Student: The target is a carrier domain-containing protein from the FCB group: MNEEIIFEKVKTAISNSCGIEKETILPESTLFNDLAITSIDIVDILYTLETEFNITLKISDLETESRNELKGVPFEIDNVITKEGLEVLKKRLPEISDEKLKPGITIYEIINLVTVRILCRMILFKIHASSP

The starting antibody Fv, numbered sequentially along each chain, is: VH: DVQLQESGPSLVKPSQTLSLTCSVTGDSVSSGDWSWIRKFPGNRLEYMGYVKYKGTTYYNPSLKSRISITRDTSKNQYYLDLNSVTTEDTATYYCANYRGPYWGQGTLVTVSA VL: DIVLTQSPATLSVTPGNSVSLSCRASQSVDFQFHWYQQKSHESPRLLIKYITSLQSGIPSRFSGSGSGTDFTLSINSVETEDFGMYFCQQNDELPFTFGGGTKLEIK

The predicted pose of the binder on its target:
């Protein structure tokens, strides 16, 4: 399973749920701002992708993976991402500008940074994690 | 601006079907998703279900055998039918759209003999 | 179904004081956790989306916090227009569910 196959299936899931054209869905499109995905859409999309790839998939998996990399160093304090947390996110998400990953952002502001590409990477990671 | 308005009877007898209309302006029911939510006496809110742009529906399992949500794209309206009502279905009914979110003003429906 | 338990059921406050409203979920909620206000004879109004994000047009005296199963809505320096009902909601899984509400009233 490679990123191109995953990307096509993710575009199809988004298009089927939201009714937008697959051709307008770019790897850099943000789910909740650029594509304006609703609460109903994201539940439907995640369910479709979980079924398609036989995985468990949550948007918070990005946070979980980042916390694991820090090996006990706090990722956030009172919902605000730490300096060490920002360094991990910048490493994992090099396509996101440093201005968007600035000091003072909360863990839930990261939601607005989740792109189609990031979703595809999360799926790829989950597929490898569930393979024997 | 998107606006939603509920209409229908304010009184329904037990065992009958409760039928409500949501009239939509400022957006099309042929796109997006369109929900019904109700608030019981005592302020408990219940998500009832939705219809999506392609006609696909979701119904809360607690209502599955009694509920139907449909739409008429030519009138830009969507509808709630709740069969076999009892006094426990007395509530204020809201139509809603999660894109804003946008909510109607709500309509009180009393189920009474 | 994810059960949301709000406390207290009623909160009496003098305008100008600050308050916190609690909502506890029966299981972890990922990120789709929201706060609504409903005044008498009005429809619900979204205040906070995604736990912490202030909805456009909502005064900055409102703020949200929490994670997992424990969530808080804070109102700094309550104003008379703030009295009414407050509901938490989760949209993490269907059916979407709401808390039982907290009534904020003048002391």
């Amino acid at each position: 399973m490679n990123e191109e196959i995953i990307f096509e299936k993710v575009k199809t899931a988004i298009s089927n749920s939201c009714g937008i054209e697959k051709e307008t869905i770019l790897p850099e499109s943000t789910l909740f701002n650029d594509l304006a995905i609703t609460s109903i859409d994201i539940v439907d999309i995640l369910y479709t992708l979980e079924t398609e790839f036989n995985i468990t998939l949550k948007i918070s998996d990005l946070e979980t993976e980042s916390r694991n990399e820090l090996k006990g160093v706090p990722f956030e304090i009172d919902n605000v991402i730490t300096k060490e947390g920002l360094e991990v996110l910048k490493k994992r998400l090099p396509e996101i500008s440093d201005e968007k990953l600035k000091p003072g952002i909360t863990i839930y502001e990261i939601i607005n940074l989740v792109t189609v590409r990031i979703l595809c990477r999360m799926i790829l990671f989950k597929i490898h994690a569930s393979s024997p | 601006d998107v606006q939603l308005q509920e209409s229908g009877p304010s009184l329904v007898k037990p065992s009958q079907t409760l039928s409500l209309t949501c009239s939509v302006t400022g957006d099309s029911v042929s796109s997006g998703d369109w929900s019904w939510i109700r608030k019981f006496p005592g302020n408990r809110l219940e998500y009832m279900g939705y219809v999506k742009y392609k006609g696909t529906t979701y119904y809360n399992p607690s209502l599955k055998s009694r509920i139907s949500i449909t739409r008429d794209t030519s009138k830009n309206q969507y509808y709630l039918d709740l069969n076999s009502v009892t006094t426990e279905d007395t509530a204020t009914y809201y139509c809603a759209n999660y894109r804003g979110p946008y909510w109607g003003q709500g309509t009180l429906v009393t189920v009474s003999a | 179904d994810i059960v949301l338990t709000q406390s207290p059921a009623t909160l009496s406050v003098t305008p100008g004081n600050s308050v916190s409203l609690s909502c506890r979920a029966s299981q972890s909620v990922d990120f789709q956790f929201h706060w609504y206000q409903q005044k008498s004879h009005e429809s619900p109004r979204l205040l906070i989306k995604y736990i912490t994000s202030l909805q456009s047009g909502i005064p900055s005296r409102f703020s949200g916090s929490g994670s997992g199963t424990d969530f808080t809505l804070s109102i700094n320096s309550v104003e008379t227009e703030d009295f009414g009902m407050y509901f938490c909601q989760q949209n993490d899984e269907l059916p979407f569910t709401f808390g039982g509400g907290t009534k904020l009233e003048i002391k």

Tutor: None of these binders has been made or tested; structures and binding effects alike are predictions.

Student: Heavy-chain Y53 touches target N16, C18 and G19; light-chain D30 and Q32 hydrogen-bond to target S60 and S39, respectively. Would heavy-chain Y53H + light-chain D30N + Q32D make a stronger or weaker candidate?

Tutor: Much weaker, the predictions suggest. No reliable pose emerges, so contacts cannot explain why.

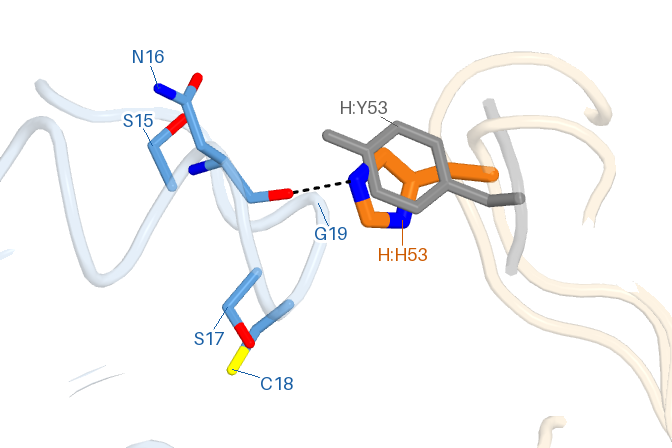
Heavy-chain Y53H near target N16, C18 and G19, with the old side chain gray, the new orange and the target blue. Throughout, dashed lines are the polar contacts of just the one model drawn; the description keeps to bonds found in a majority of the models.

Student: Heavy-chain Y98 meets target T38 and I40, light-chain I51 meets target Y108, and light-chain F96 meets target S39 and I40. Is heavy-chain Y98I + light-chain I51D + F96L bad news for binding?

Tutor: Yes, very bad news, as modelled. The pose shifts; isoleucine keeps target I40, but both light-chain replacements lose steady contact. Reduced nonpolar packing probably contributes.

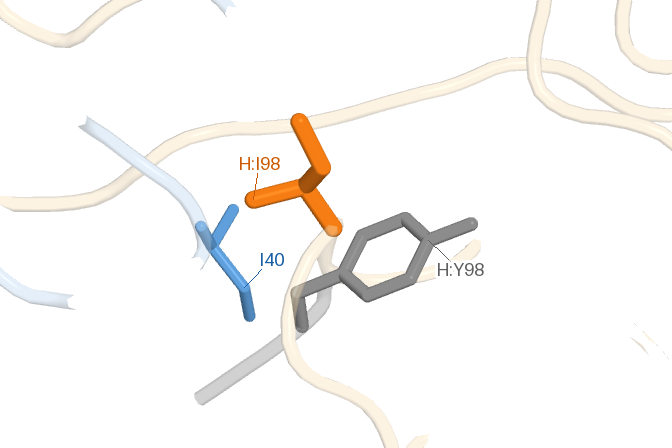
Heavy-chain Y98I beside target I40.

Student: Light-chain F31 rests against target F32, I59, Y108 and I111. Briefly: heavy-chain Y98R + light-chain D30W + F31I + F96H and binding?

Tutor: Predicted to impair it severely. There is no dependable pose to interpret, though replacing several interface rings at once may be costly.

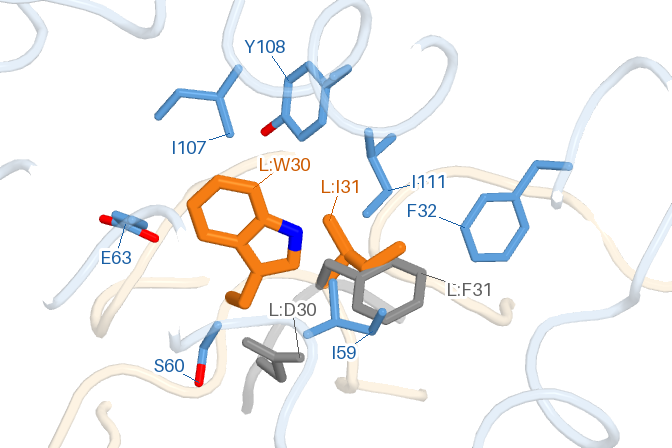
Light-chain D30W + F31I near target F32, I59, S60 and I111.

Student: Light-chain T52 grazes target T106 and Y108, and light-chain L94 grazes target V43. Is heavy-chain Y98M + light-chain D30S + T52V + L94F worth it?

Tutor: Probably not; binding is predicted to fall. Valine settles against target Y108, but methionine misses target T38 and serine loses the hydrogen bonds to target S60, perhaps being too short.

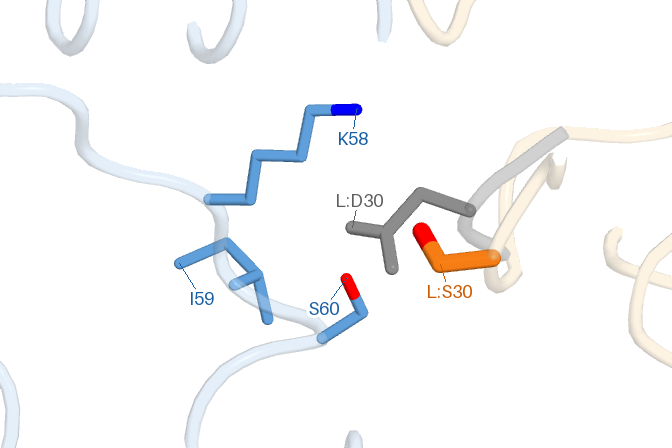
Light-chain D30S beside target K58, I59 and S60.

Student: Heavy-chain K54 hydrogen-bonds to target N16's backbone. Light-chain H34 brushes target S39, and light-chain Y50 brushes target F32 and Y108. Does heavy-chain K54H + light-chain H34L + Y50W strengthen or weaken the complex?

Tutor: Strengthens it, by prediction, making this the running best. Histidine keeps the backbone bond, leucine makes no steady contact, and tryptophan lies against target F32 and I111. Covering that hydrophobic patch may help, though no mutation is isolated.

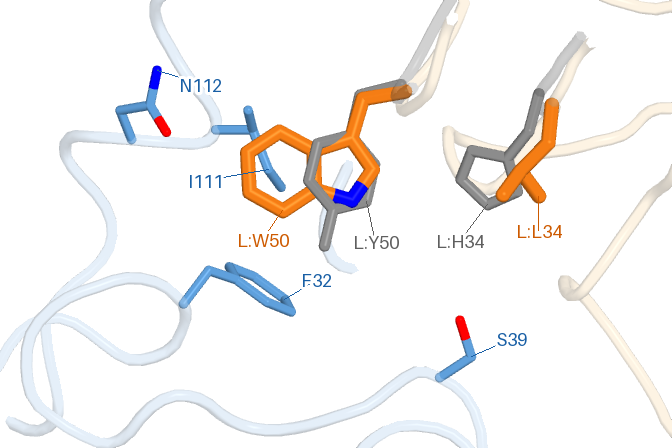
Light-chain Y50W + H34L near target F32, S39 and I111.

Student: Light-chain Q32 and N91 hydrogen-bond to target S39, while heavy-chain G100 has no lasting contact. Does heavy-chain G100P + light-chain Q32D + W50Y + N91D weaken or strengthen the association?

Tutor: It is expected to strengthen it, and this variant becomes the running best. Both aspartates bond to target S39, the restored tyrosine retains target F32 and I111, and heavy-chain Y98 gains packing against target T38 and S39. Carboxylates may accept serine's hydrogen bonds better, and proline may stiffen its loop, but the credit cannot be divided.

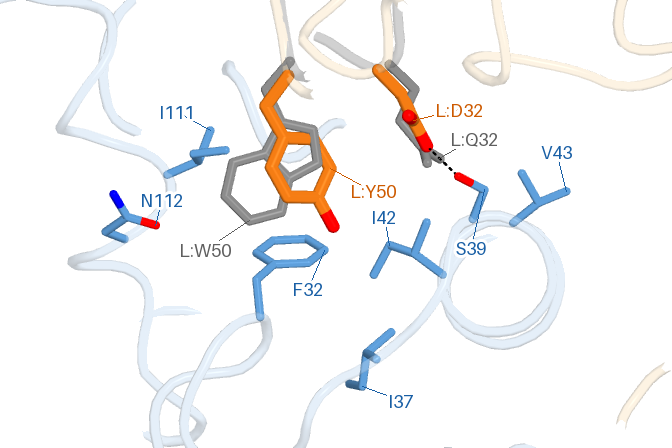
Light-chain W50Y + Q32D near target F32, S39 and I111.

Student: Heavy-chain Y50 and K52 touch target I40, and the lysine also bonds to target S17's backbone and forms a salt bridge with target D41. Light-chain T52 now meets target Y108. Would heavy-chain Y50M + K52T + light-chain F31N + T52I be a stronger or weaker candidate?

Tutor: Far weaker than the running best, as computed, with no trustworthy pose. Removing the lysine's charge and the aromatic rings is a plausible cause.

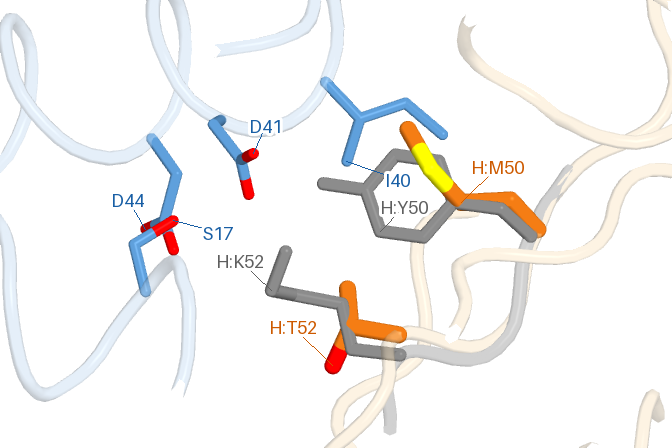
Heavy-chain K52T + Y50M near target S17, I40 and D41.

Student: Light-chain D32 bonds to target S39; light-chain D92 skims target V43, which light-chain L94 presses against. Is light-chain D32G + D92E + L94V bad news?

Tutor: Yes, predicted binding drops sharply. Contacts with target V43 persist, but glycine loses target S39, and light-chain D30 loses its bond to target I59's backbone. Those missing hydrogen bonds probably matter.

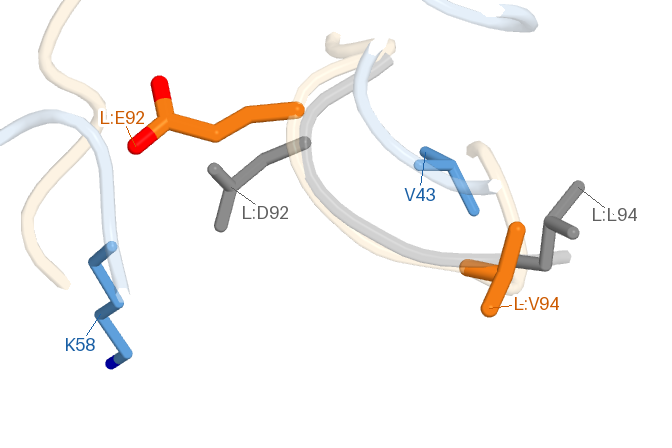
Light-chain L94V + D92E near target V43 and K58.

Student: Light-chain F31 now covers target F32, I59 and I111, and light-chain D91 bonds to target S39. Briefly: light-chain F31L + D32W + D91H + L94I and binding?

Tutor: Modelled to impair it greatly. Histidine keeps target S39 and isoleucine target V43, but leucine retains only target I111. Tryptophan reaches target F32, I42, I59 and I111 while surrendering the bond to S39, so added packing apparently cannot offset the losses.

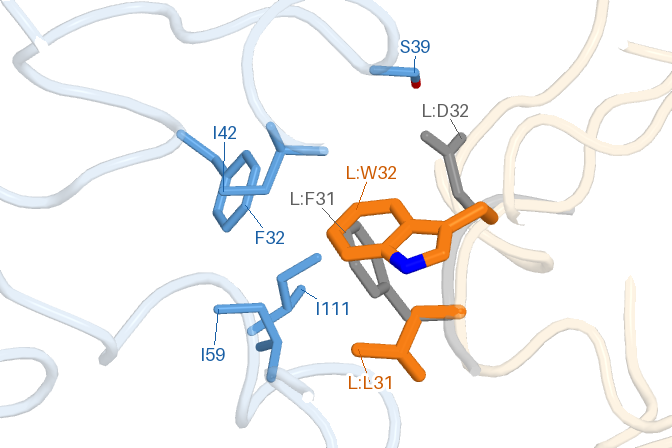
Light-chain D32W + F31L near target F32, S39, I42, I59 and I111.

Student: Heavy-chain D33 sits near the like-charged target D41, and heavy-chain Y53 bonds to the target backbone at N16 and G19. Is heavy-chain D33I + K52R + Y53T worth it?

Tutor: Probably not; a steep fall is predicted, and the pose is uncertain. Removing a repulsion may not compensate for disturbing the lysine and tyrosine.

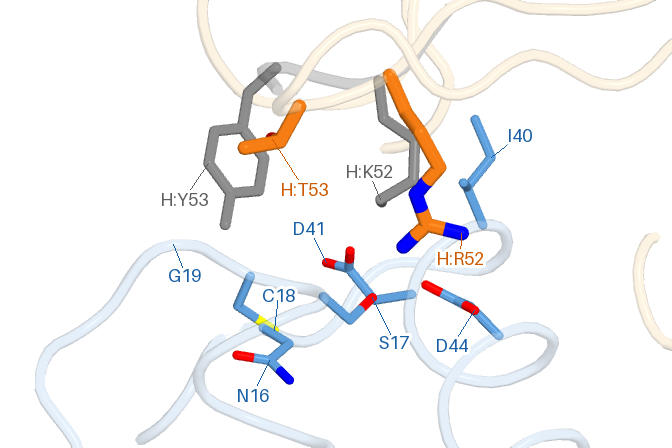
Heavy-chain K52R + Y53T near target N16, S17, G19 and D41.

Student: Heavy-chain Y98 spans target T38 to I40. Heavy-chain R99 touches target T38, bonds to target A36's backbone and pairs with target D41. Does heavy-chain Y98P + R99G + light-chain Y50R + L94T strengthen or weaken the complex?

Tutor: Weakens it, by prediction. Proline keeps only target I40, glycine loses contact, and threonine hardly reaches target V43. The new arginine retains target F32 and trades target I111 for a backbone bond to I37, probably too little to replace the salt bridge and packing.

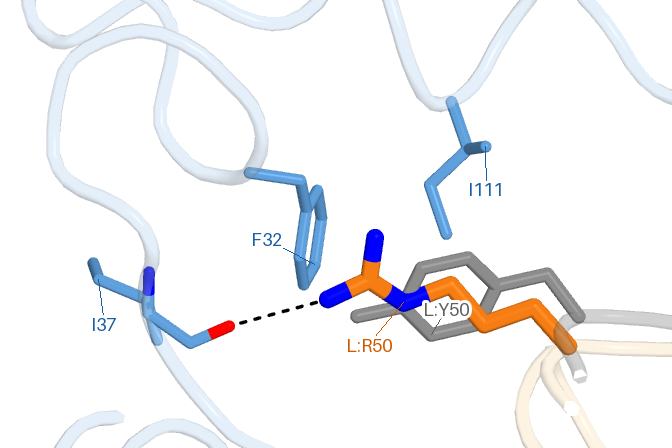
Light-chain Y50R near target F32, I37 and I111.

Student: Returning to the residues by target D41, N16 and S39, does heavy-chain D33N + Y53H + light-chain D91G weaken or strengthen the association?

Tutor: It is expected to weaken it. Asparagine bonds to target T38 and D41, but histidine loses the tyrosine's backbone bonds and glycine the bond to target S39. These losses seem to outweigh the relieved repulsion.

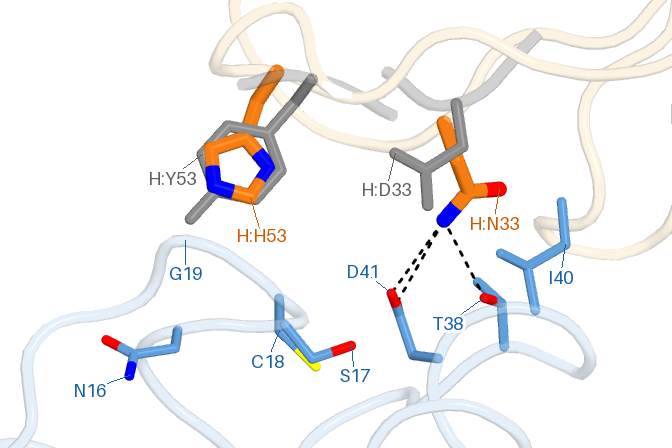
Heavy-chain Y53H + D33N near target N16, G19, T38 and D41.

Student: Light-chain Y50 lies against target F32 and I111, and light-chain D92 just reaches target V43. Would heavy-chain D33Y + light-chain Y50F + D92L be stronger or weaker?

Tutor: Much weaker, as computed. The new tyrosine might crowd the interface, but without a credible pose that is conjecture.

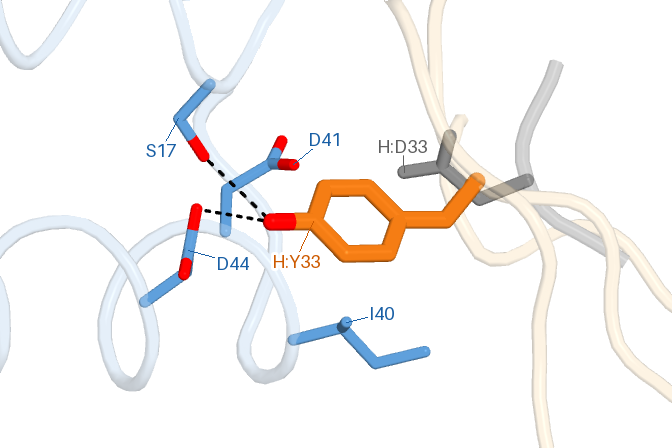
Heavy-chain D33Y near target S17, I40, D41 and D44.

Student: Light-chain D30 bonds to target I59 and S60, and light-chain I51 meets target Y108. Is heavy-chain Y53R + light-chain D30S + Y50G + I51Y bad news?

Tutor: Yes, a large loss is predicted. In a shifted pose, arginine pairs with target D41 and tyrosine keeps target Y108, but serine drops the hydrogen bonds and glycine abandons the hydrophobic patch. The new salt bridge apparently cannot compensate.

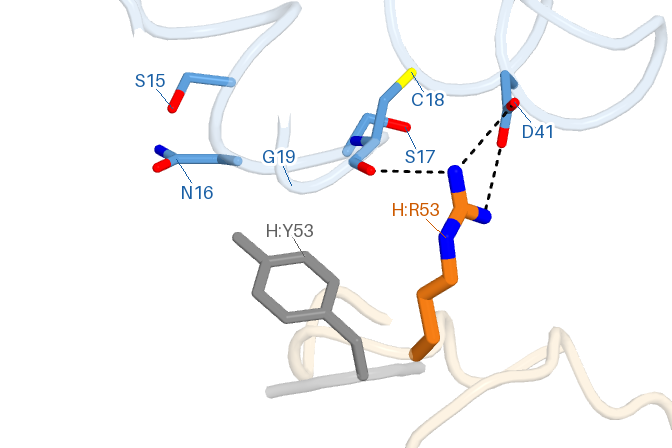
Heavy-chain Y53R near target N16, C18, G19 and D41.

Student: Which design is best overall?

Tutor: The one carrying heavy-chain K54H + G100P + light-chain Q32D + H34L + N91D. It has a confidently modelled interface and is predicted to bind far better than the start: VH: DVQLQESGPSLVKPSQTLSLTCSVTGDSVSSGDWSWIRKFPGNRLEYMGYVKYHGTTYYNPSLKSRISITRDTSKNQYYLDLNSVTTEDTATYYCANYRPPYWGQGTLVTVSA VL: DIVLTQSPATLSVTPGNSVSLSCRASQSVDFDFLWYQQKSHESPRLLIKYITSLQSGIPSRFSGSGSGTDFTLSINSVETEDFGMYFCQQDDELPFTFGGGTKLEIK

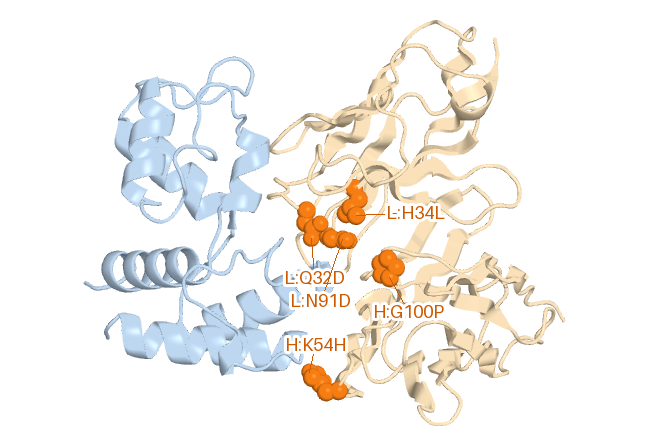
The final complex, target pale blue and binder pale orange, with side chains that differ from the start as orange spheres.

Student: What does this target want from a binder?

Tutor: The predictions favor hydrogen-bond acceptors at light-chain D32 and D91 for target S39, and at light-chain D30 for target I59 and S60. They favor positive heavy-chain K52 and R99 beside target D41, with heavy-chain Y53 and H54 bonding to the backbone around target N16.

They also favor aromatic cover: light-chain F31 and Y50 over target F32 and I111, and heavy-chain Y50 and Y98 with light-chain F96 around target I40. Aliphatic light-chain I51 and L94 suit target Y108 and V43, respectively.

They disfavor stripping those rings or trading established hydrogen bonds for bulk or a new charge pair. Because every variant combines mutations, each single-position preference remains an inference.